The starting design is a 71-residue, three-helix minibinder that lays its second and third helices against a largely helical surface of an SMI1/KNR4 family protein from Hymenobacter. All structures and outcomes described here are computed predictions, and no binding was measured.

Target sequence: MEIERFVEQVTACRPTAEELRARYANPDYEREVDRQFDVQVVNAVQAGRTQLETLLTGTTLPQLSIAGIQWNSAFEPLEESGWEPMLHFASFHEDYLCVSADFRTLYYFDYHCLFQDTNNVVSWPYRDASFLEAVLFLLRVDTAFEYRNQVPEAGAFRTLRDLLGEGSDQFAYTVMAQYAP

Starting binder: MSMSEEDAEEIEELVEEILEAAEEAAASGSMSDEDVEEFAFMARFIRDNKGNFKSQSAFALLRYILDQLQK

Modelled complex:
């Protein structure tokens, strides 16, 4: 997915003014949420950049929290003994979302698991070709739930896992648990 | 922190109920085989990876799966 199409599709997920008013009593908060959905490309697309790099450093998407994911404003180096070099790029609630410095592996973990209970550090191969689609799919699920009271269909869990890549089951299911009332 | 023994037992029982409901949904044709297989896989994954889930999240997912299979 090209970055320009991605930002168009993010904007298309924007709740209607009626949905925002029904959800939020404060018109200032309603207006702020509406503005956050107006994602923009802020840097020229560079050949050789991953979709994750393009999203984080080439758009204003980091201003928009998606499905409990809060983006860092930049890649933050994380170097701990016994682990390959990583870049912390987002959080899911209190947990870290990182990518290996060579952009081959995604990581999801509570920081303390780097030192104890290391089997609870989740990782899977980074699937670049569908990363923007994964983020967009999460946004669609999140907005359908939050604004239209729609729970995910049976196929949604497989779709997210396939877009994130094989082995993403733990992260995919943990995120989707938010939509299980 | 590891899940309590009581919660682990409840998860096992709920997964057994889900796998039975999956067989019933497949036999009745109320759900496509692909969706049934996905829900059964999810239930087994949660059971086999209990240590990676908060109990509340595991229960929420398993109850959601069961509700979908029995709708």
């Amino acid at each position: 997915m090209e970055i320009e199409r991605f930002v168009e599709q993010v904007t298309a997920c924007r709740p209607t003014a009626e949905e925002l008013r029904a959800r939020y009593a404060n018109p200032d908060y309603e207006r702020e949420v509406d503005r956050q959905f107006d994602v923009q490309v802020v840097n020229a697309v560079q050949a050789g950049r991953t979709q994750l790099e393009t999203l984080l450093t080439g758009t204003t998407l980091p201003q928009l929290s998606i499905a409990g994911i809060q983006w860092n404003s930049a890649f933050e180096p994380l170097e701990e003994s016994g682990w390959e070099p990583m870049l912390h790029f987002a959080s899911f609630h209190e947990d870290y979302l990182c990518v290996s410095a060579d952009f081959r592996t995604l990581y999801y973990f509570d920081y303390h698991c780097l030192f104890q209970d290391t089997n609870n550090v989740v990782s899977w191969p980074y699937r670049d070709a569908s990363f923007l689609e994964a983020v967009l799919f999460l946004l669609r699920v999140d907005t359908a739930f939050e604004y239209r009271n729609q729970v995910p269909e049976a196929g949604a869990f497989r779709t997210l896992r396939d877009l994130l890549g094989e082995g993403s089951d733990q992260f995919a299911y943990t995120v989707m648990a938010q939509y299980a009332p | 922190m590891s899940m309590s023994e009581e919660d682990a037992e409840e998860i096992e029982e709920l997964v057994e109920e889900i796998l039975e409901a999956a067989e019933e949904a497949a036999a009745s044709g109320s759900m496509s085989d692909e969706d049934v297989e996905e829900f059964a896989f999810m239930a087994r994954f949660i059971r086999d990876n209990k240590g990676n889930f908060k109990s509340q999240s595991a229960f929420a997912l398993l109850r959601y799966i069961l509700d979908q299979l029995q709708k």

In the middle of the interface, binder residues Met42 and Leu61 rest on the target's Phe157 and Tyr173, while Phe41, Phe45 and Phe53 gather around Tyr173. To one side, the binder's Glu34 and Glu38 form salt bridges with target Arg158, and Glu38 also reaches Arg161. To the other, binder Asn52 makes a backbone hydrogen bond with target Gln170. Throughout, residues numbered up to 71 are the binder's, and those with higher numbers are the target's.

The first design, M1S+F41Y, is predicted to bind more tightly than the start. Position 1 has no lasting contact with the target as either residue. In helix 2, Tyr41 keeps the old ring's packing against Asp169 and Tyr173 and adds a hydrogen bond to Asp169. A hydroxyl suits a neighbouring carboxylate, making this the likelier source of the gain, though neither mutation is tested alone. Both carry forward in the incumbent, the best design so far, on which each new design is built.

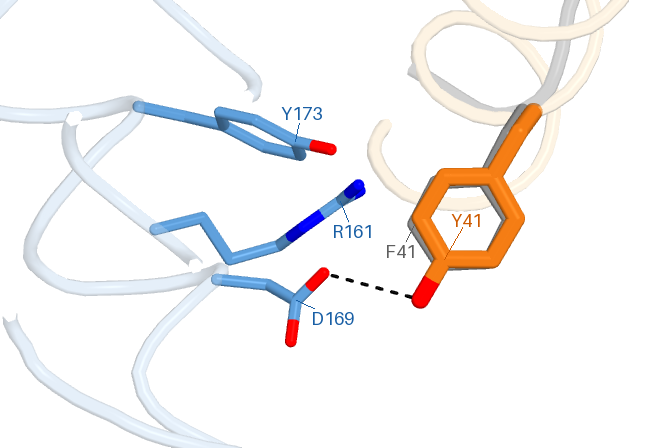
F41Y beside Arg161, Asp169 and Tyr173, with the old side chain gray, the new one orange and target residues blue. Throughout, dashed lines are the polar contacts of just the one model drawn; the discussion ignores those that don't recur across predictions.

With N52E+Y64F, predicted binding is much weaker. In the incumbent, Asn52 contacts Gln170, and Tyr64 in helix 3 hydrogen-bonds to the backbone of Pro152 while lying against Phe157, Ala180 and Pro181. The pair adds a negative charge and removes a hydroxyl, but the variant cannot be placed reliably on the target, leaving the cause open.

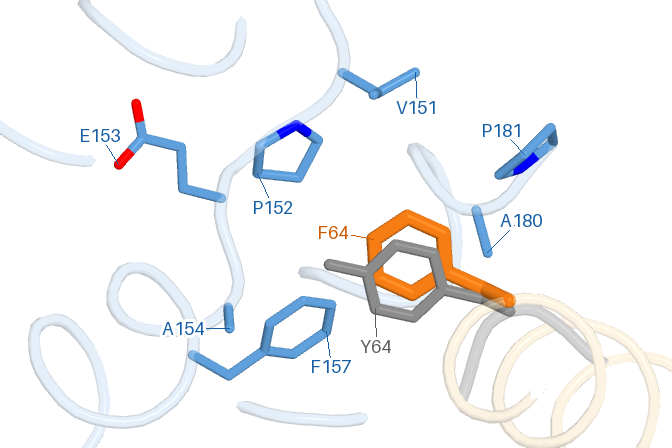
Y64F among target residues including Pro152, Phe157, Ala180 and Pro181.

L61F+Y64N is expected to hurt badly, and no dependable bound arrangement emerges. Leu61 fits against Phe157, Tyr173 and Ala177, where a rigid phenyl ring may be too bulky. At position 64, a small polar asparagine would cover less of Phe157 and Ala180 than a ring does. Either change could be responsible.

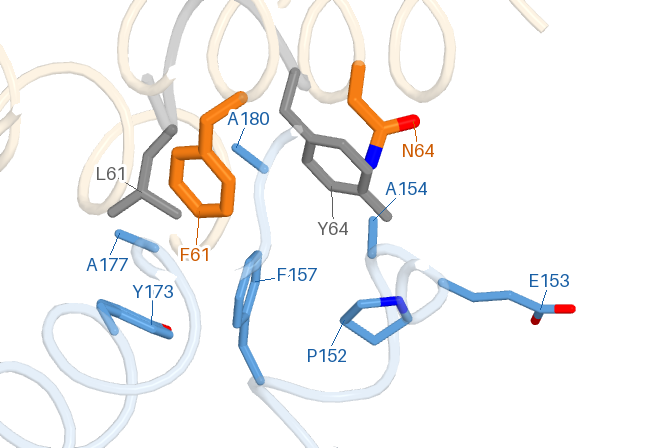
L61F+Y64N with target residues including Pro152, Phe157, Tyr173 and Ala177.

The single mutation N52L, at the end of helix 2, weakens predicted binding. Leucine retains the backbone hydrogen bond and packing with Gln170 and also reaches Asn120 and Val122. Elsewhere, however, Asp35 loses the salt bridge it makes to Arg158 in the incumbent, and Tyr41 stops packing against Asp169. Extra local contact may come at the cost of shifting the whole helix.

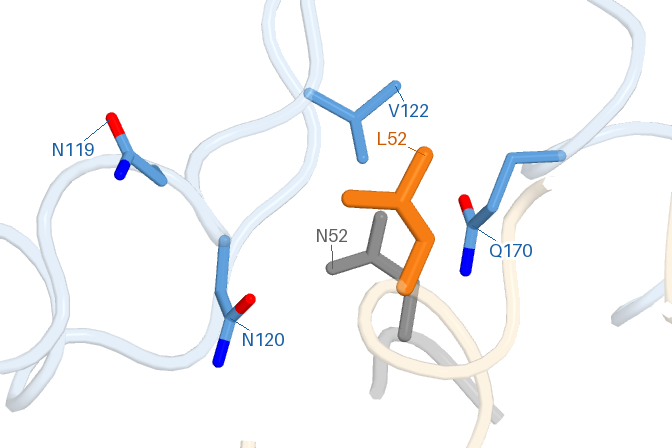
N52L beside the target's Asn119, Asn120, Val122 and Gln170.

A design carrying M42K is predicted to bind far more weakly. Met42 lays a flexible, nonpolar side chain across Phe157 and Tyr173. Lysine is similar in length but ends in a charge, which is probably costly to bury between these rings. The variant's placement is too uncertain to confirm this.

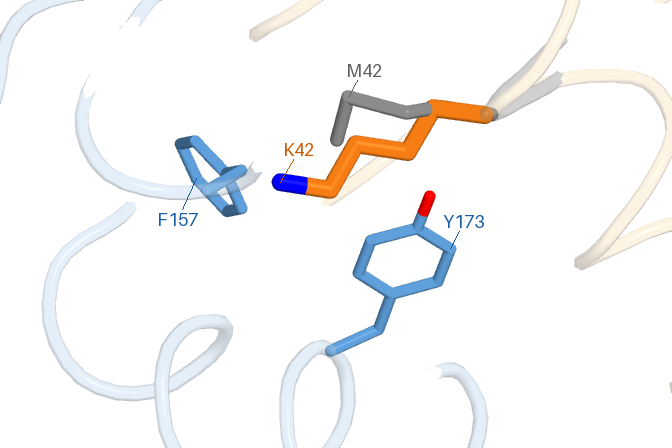
M42K laid onto the incumbent's pose, with target Phe157 and Tyr173.

Predicted binding drops sharply with D35E+E38S. In the incumbent's helix 2, Asp35 pairs with Arg158, and Glu38 with both Arg158 and Arg161. Serine is too short and uncharged to replace those bridges, while glutamate at 35 keeps its charge but extends its reach. Disrupted charge pairing is a plausible explanation, although the new contacts cannot be modelled with confidence.

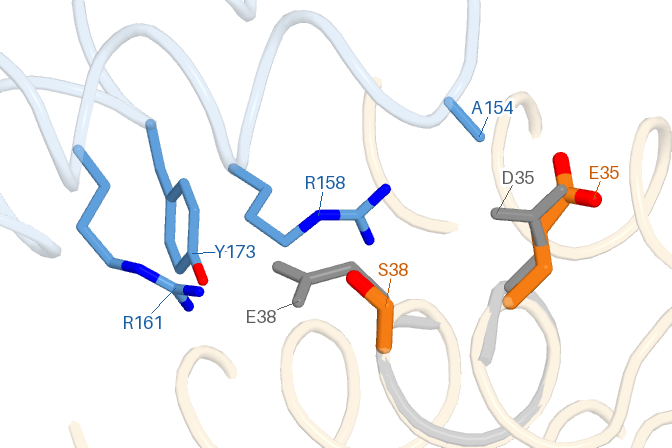
D35E+E38S laid onto the incumbent's pose, with target Ala154, Arg158, Arg161 and Tyr173.

I11V leaves predicted binding about the same. The position lies in helix 1, and neither isoleucine nor the slightly smaller valine keeps any contact with the target. The incumbent retains Ile11.

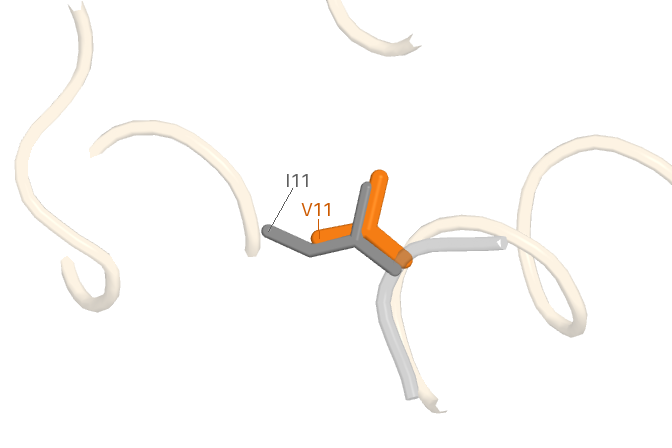
I11V, with no target residue near enough to draw.

Shortening a helix 3 side chain with L61A is expected to hurt greatly. Where leucine meets Phe157, Tyr173 and Ala177, alanine only grazes Ala177. Phe53 also comes off Tyr173, and Tyr41 loses its packing against Asp169. A new salt bridge from binder Lys54 to target Asp95 does not make up the difference. The mutation probably leaves a hollow in the hydrophobic centre of the interface.

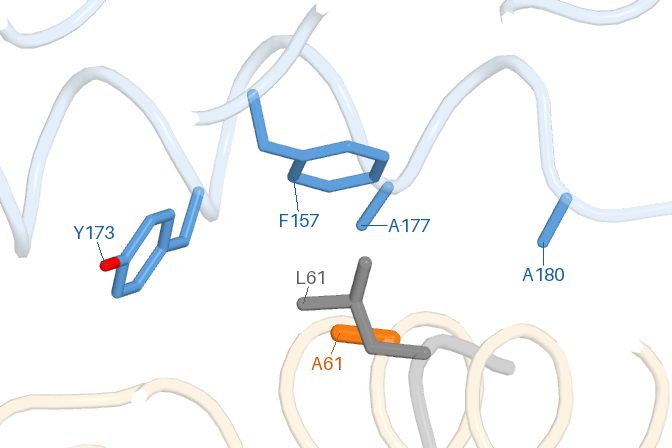
L61A facing target Phe157, Tyr173, Ala177 and Ala180.

The design N52K+A60T is predicted to bind much more weakly. Lys52 keeps the backbone hydrogen bond with Gln170 but no longer packs against it, and Thr60 in helix 3 skims Ala177 and Ala180 just as alanine does. Binder Gly51 gains a backbone hydrogen bond to Asn120, yet the Asp35 bridge to Arg158 disappears, along with the packing of Tyr41 on Asp169 and Phe53 on Tyr173. Such scattered losses suggest a shift in seating, which either mutation might cause.

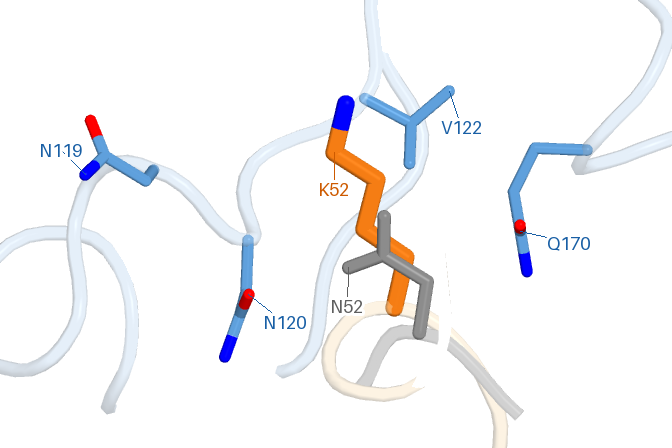
N52K near target Asn119, Asn120, Val122 and Gln170.

Y64F+D67R, both in helix 3, is expected to help. Phe64 gives up the hydrogen bond to Pro152 and the contact with Pro181, but stays on Phe157 and Ala180 and adds Val151, a nonpolar setting that suits a plain ring. Arg67 hydrogen-bonds to the backbone of Pro181, whereas Asp67 has no stable partner. In helix 2, Glu38 gains contact with Ala154, Tyr41 packs against Arg161 instead of Asp169, and Asp35 loses its salt bridge. Both mutations enter the incumbent. Suspicion for the earlier N52E+Y64F result now leans toward Glu52, unless Arg67 is compensating for Phe64.

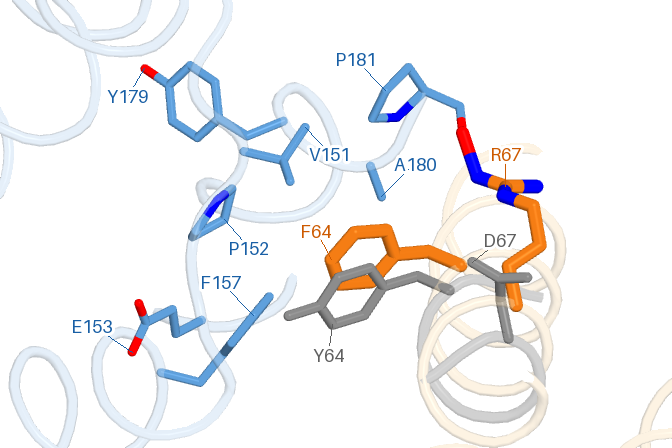
Y64F+D67R with target residues including Val151, Phe157, Ala180 and Pro181.

Against this new incumbent, A60V gives weaker predicted binding. Alanine only brushes Ala177 and Ala180, while valine makes fuller contact with Ala180, so the contacts do not explain the loss. A branched side chain may fit poorly here, and valine also favors helices less than alanine does.

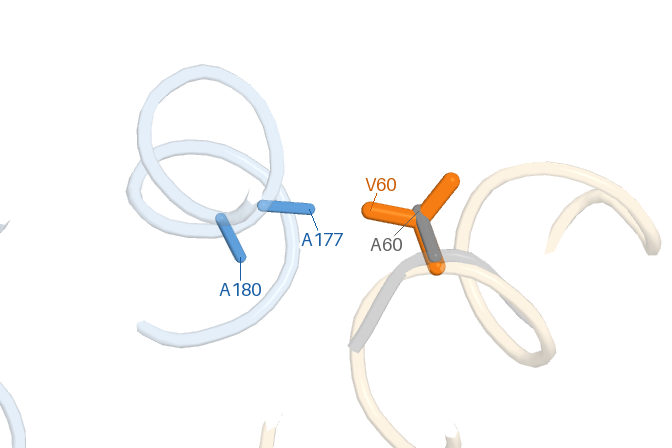
A60V opposite target Ala177 and Ala180.

I11V, tried on the updated incumbent, again makes no appreciable difference to predicted binding. Both side chains remain clear of the interface, and the mutation is not kept.

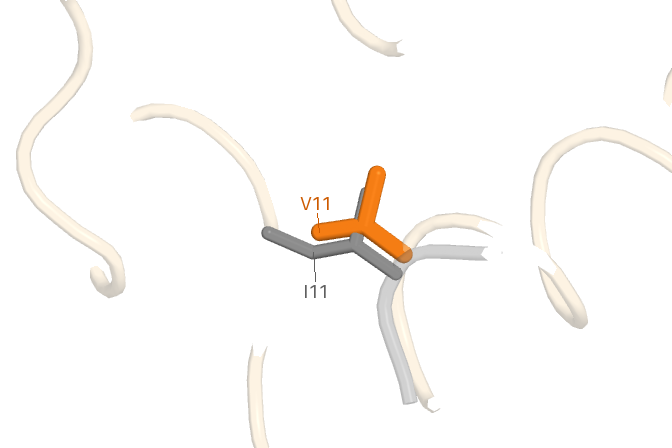
I11V in a view with no target residue within drawing range.

With E34L+R67A, predicted binding is essentially unchanged. Leu34 trades a salt bridge and packing with Arg158 for a glancing touch, and Ala67 loses the hydrogen bond to Pro181. Unless the two effects cancel, these peripheral polar contacts seem to contribute little, and Phe64 appears not to depend on Arg67. The incumbent keeps Glu34 and Arg67.

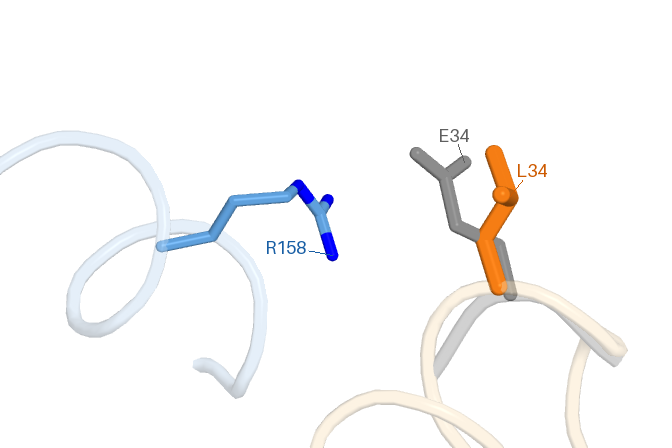
E34L next to target Arg158.

D35E+A60L is expected to hurt severely. Glu35 loses the contact that aspartate makes with Ala154, and Leu60, despite its size, only skims Ala177, Ala180 and Pro181. Glu38 loses both its Ala154 contact and its bridge to Arg158, and Tyr41 parts from Arg161. Either longer side chain could be propping the binder away from the surface.

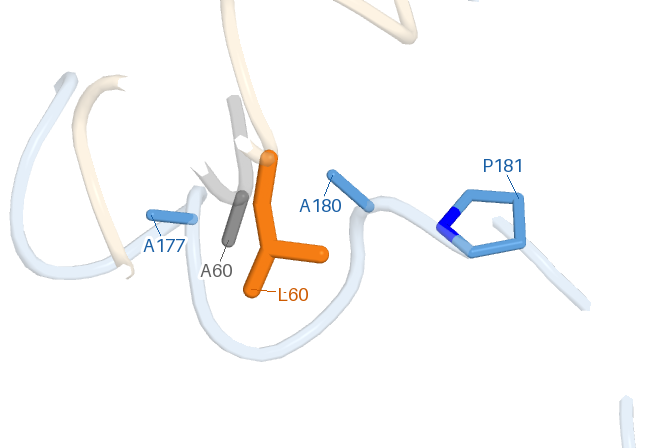
A60L alongside target Ala177, Ala180 and Pro181.

The I65A design is predicted to bind more tightly. This helix 3 position has no persistent target contact before or after, so the effect is presumably indirect, perhaps through the way the binder's helices settle together. In helix 2, Glu34 gains a backbone hydrogen bond with Arg158, and Asp35 recovers its bridge to that arginine. Glu38 gives up its own Arg158 bridge and gains contact with Phe157. Ala65 joins the incumbent.

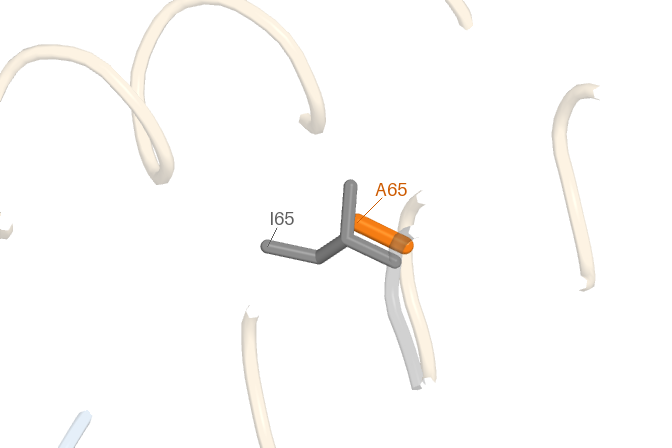
I65A, with no target residue close enough to be shown.

For D35E+E38L, predicted binding is far weaker. The incumbent's Glu38 lies against Ala154, Phe157 and Arg158, bridges to Arg161 and hydrogen-bonds to Tyr173. Leucine can make neither polar interaction and touches only Gly155 and Arg158. Glu35 stays on Ala154 without bridging to Arg158. The Glu34 hydrogen bond and the packing of Tyr41 against Arg161 and Asp169 also go. Loss of this polar network is the likely cause, though the two mutations' shares cannot be separated.

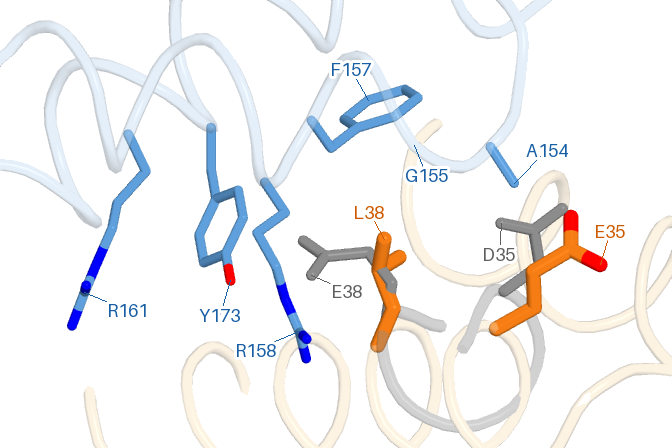
D35E+E38L with target residues including Ala154, Arg158, Arg161 and Tyr173.

The best design overall is M1S+F41Y+Y64F+I65A+D67R. Its interface is modelled with confidence, and it is predicted to bind much more tightly than the start.

Final binder: SSMSEEDAEEIEELVEEILEAAEEAAASGSMSDEDVEEFAYMARFIRDNKGNFKSQSAFALLRFALRQLQK

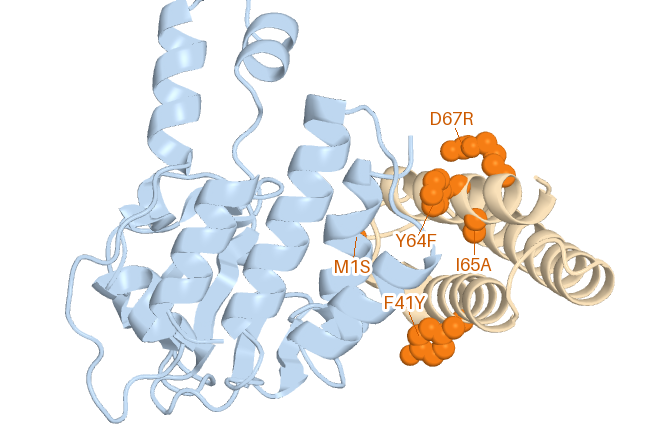
The whole final complex, with the target pale blue, the binder pale orange and side chains that differ from the start as orange spheres.

Against this target, the predictions favor close-fitting nonpolar cover for Phe157 and Tyr173, with Met42 and Leu61 at the centre and Phe45 and Phe53 alongside. A charge at 42 or a much smaller residue at 61 is heavily penalized. Aromatic residues suit the flanks: tyrosine at 41, where it can hydrogen-bond to Asp169, and phenylalanine at 64, among Val151, Phe157 and Ala180.

The predictions also favor Asp35 and Glu38 opposite the target's Arg158 and Arg161. Every design that alters them fares much worse, although all of those contain D35E and a second mutation. Asparagine is preferred at 52 and alanine at 60, where bulkier nonpolar replacements add contact yet weaken predicted binding. Positions 34 and 67 appear more forgiving, and away from direct contact, alanine is favored over isoleucine at 65.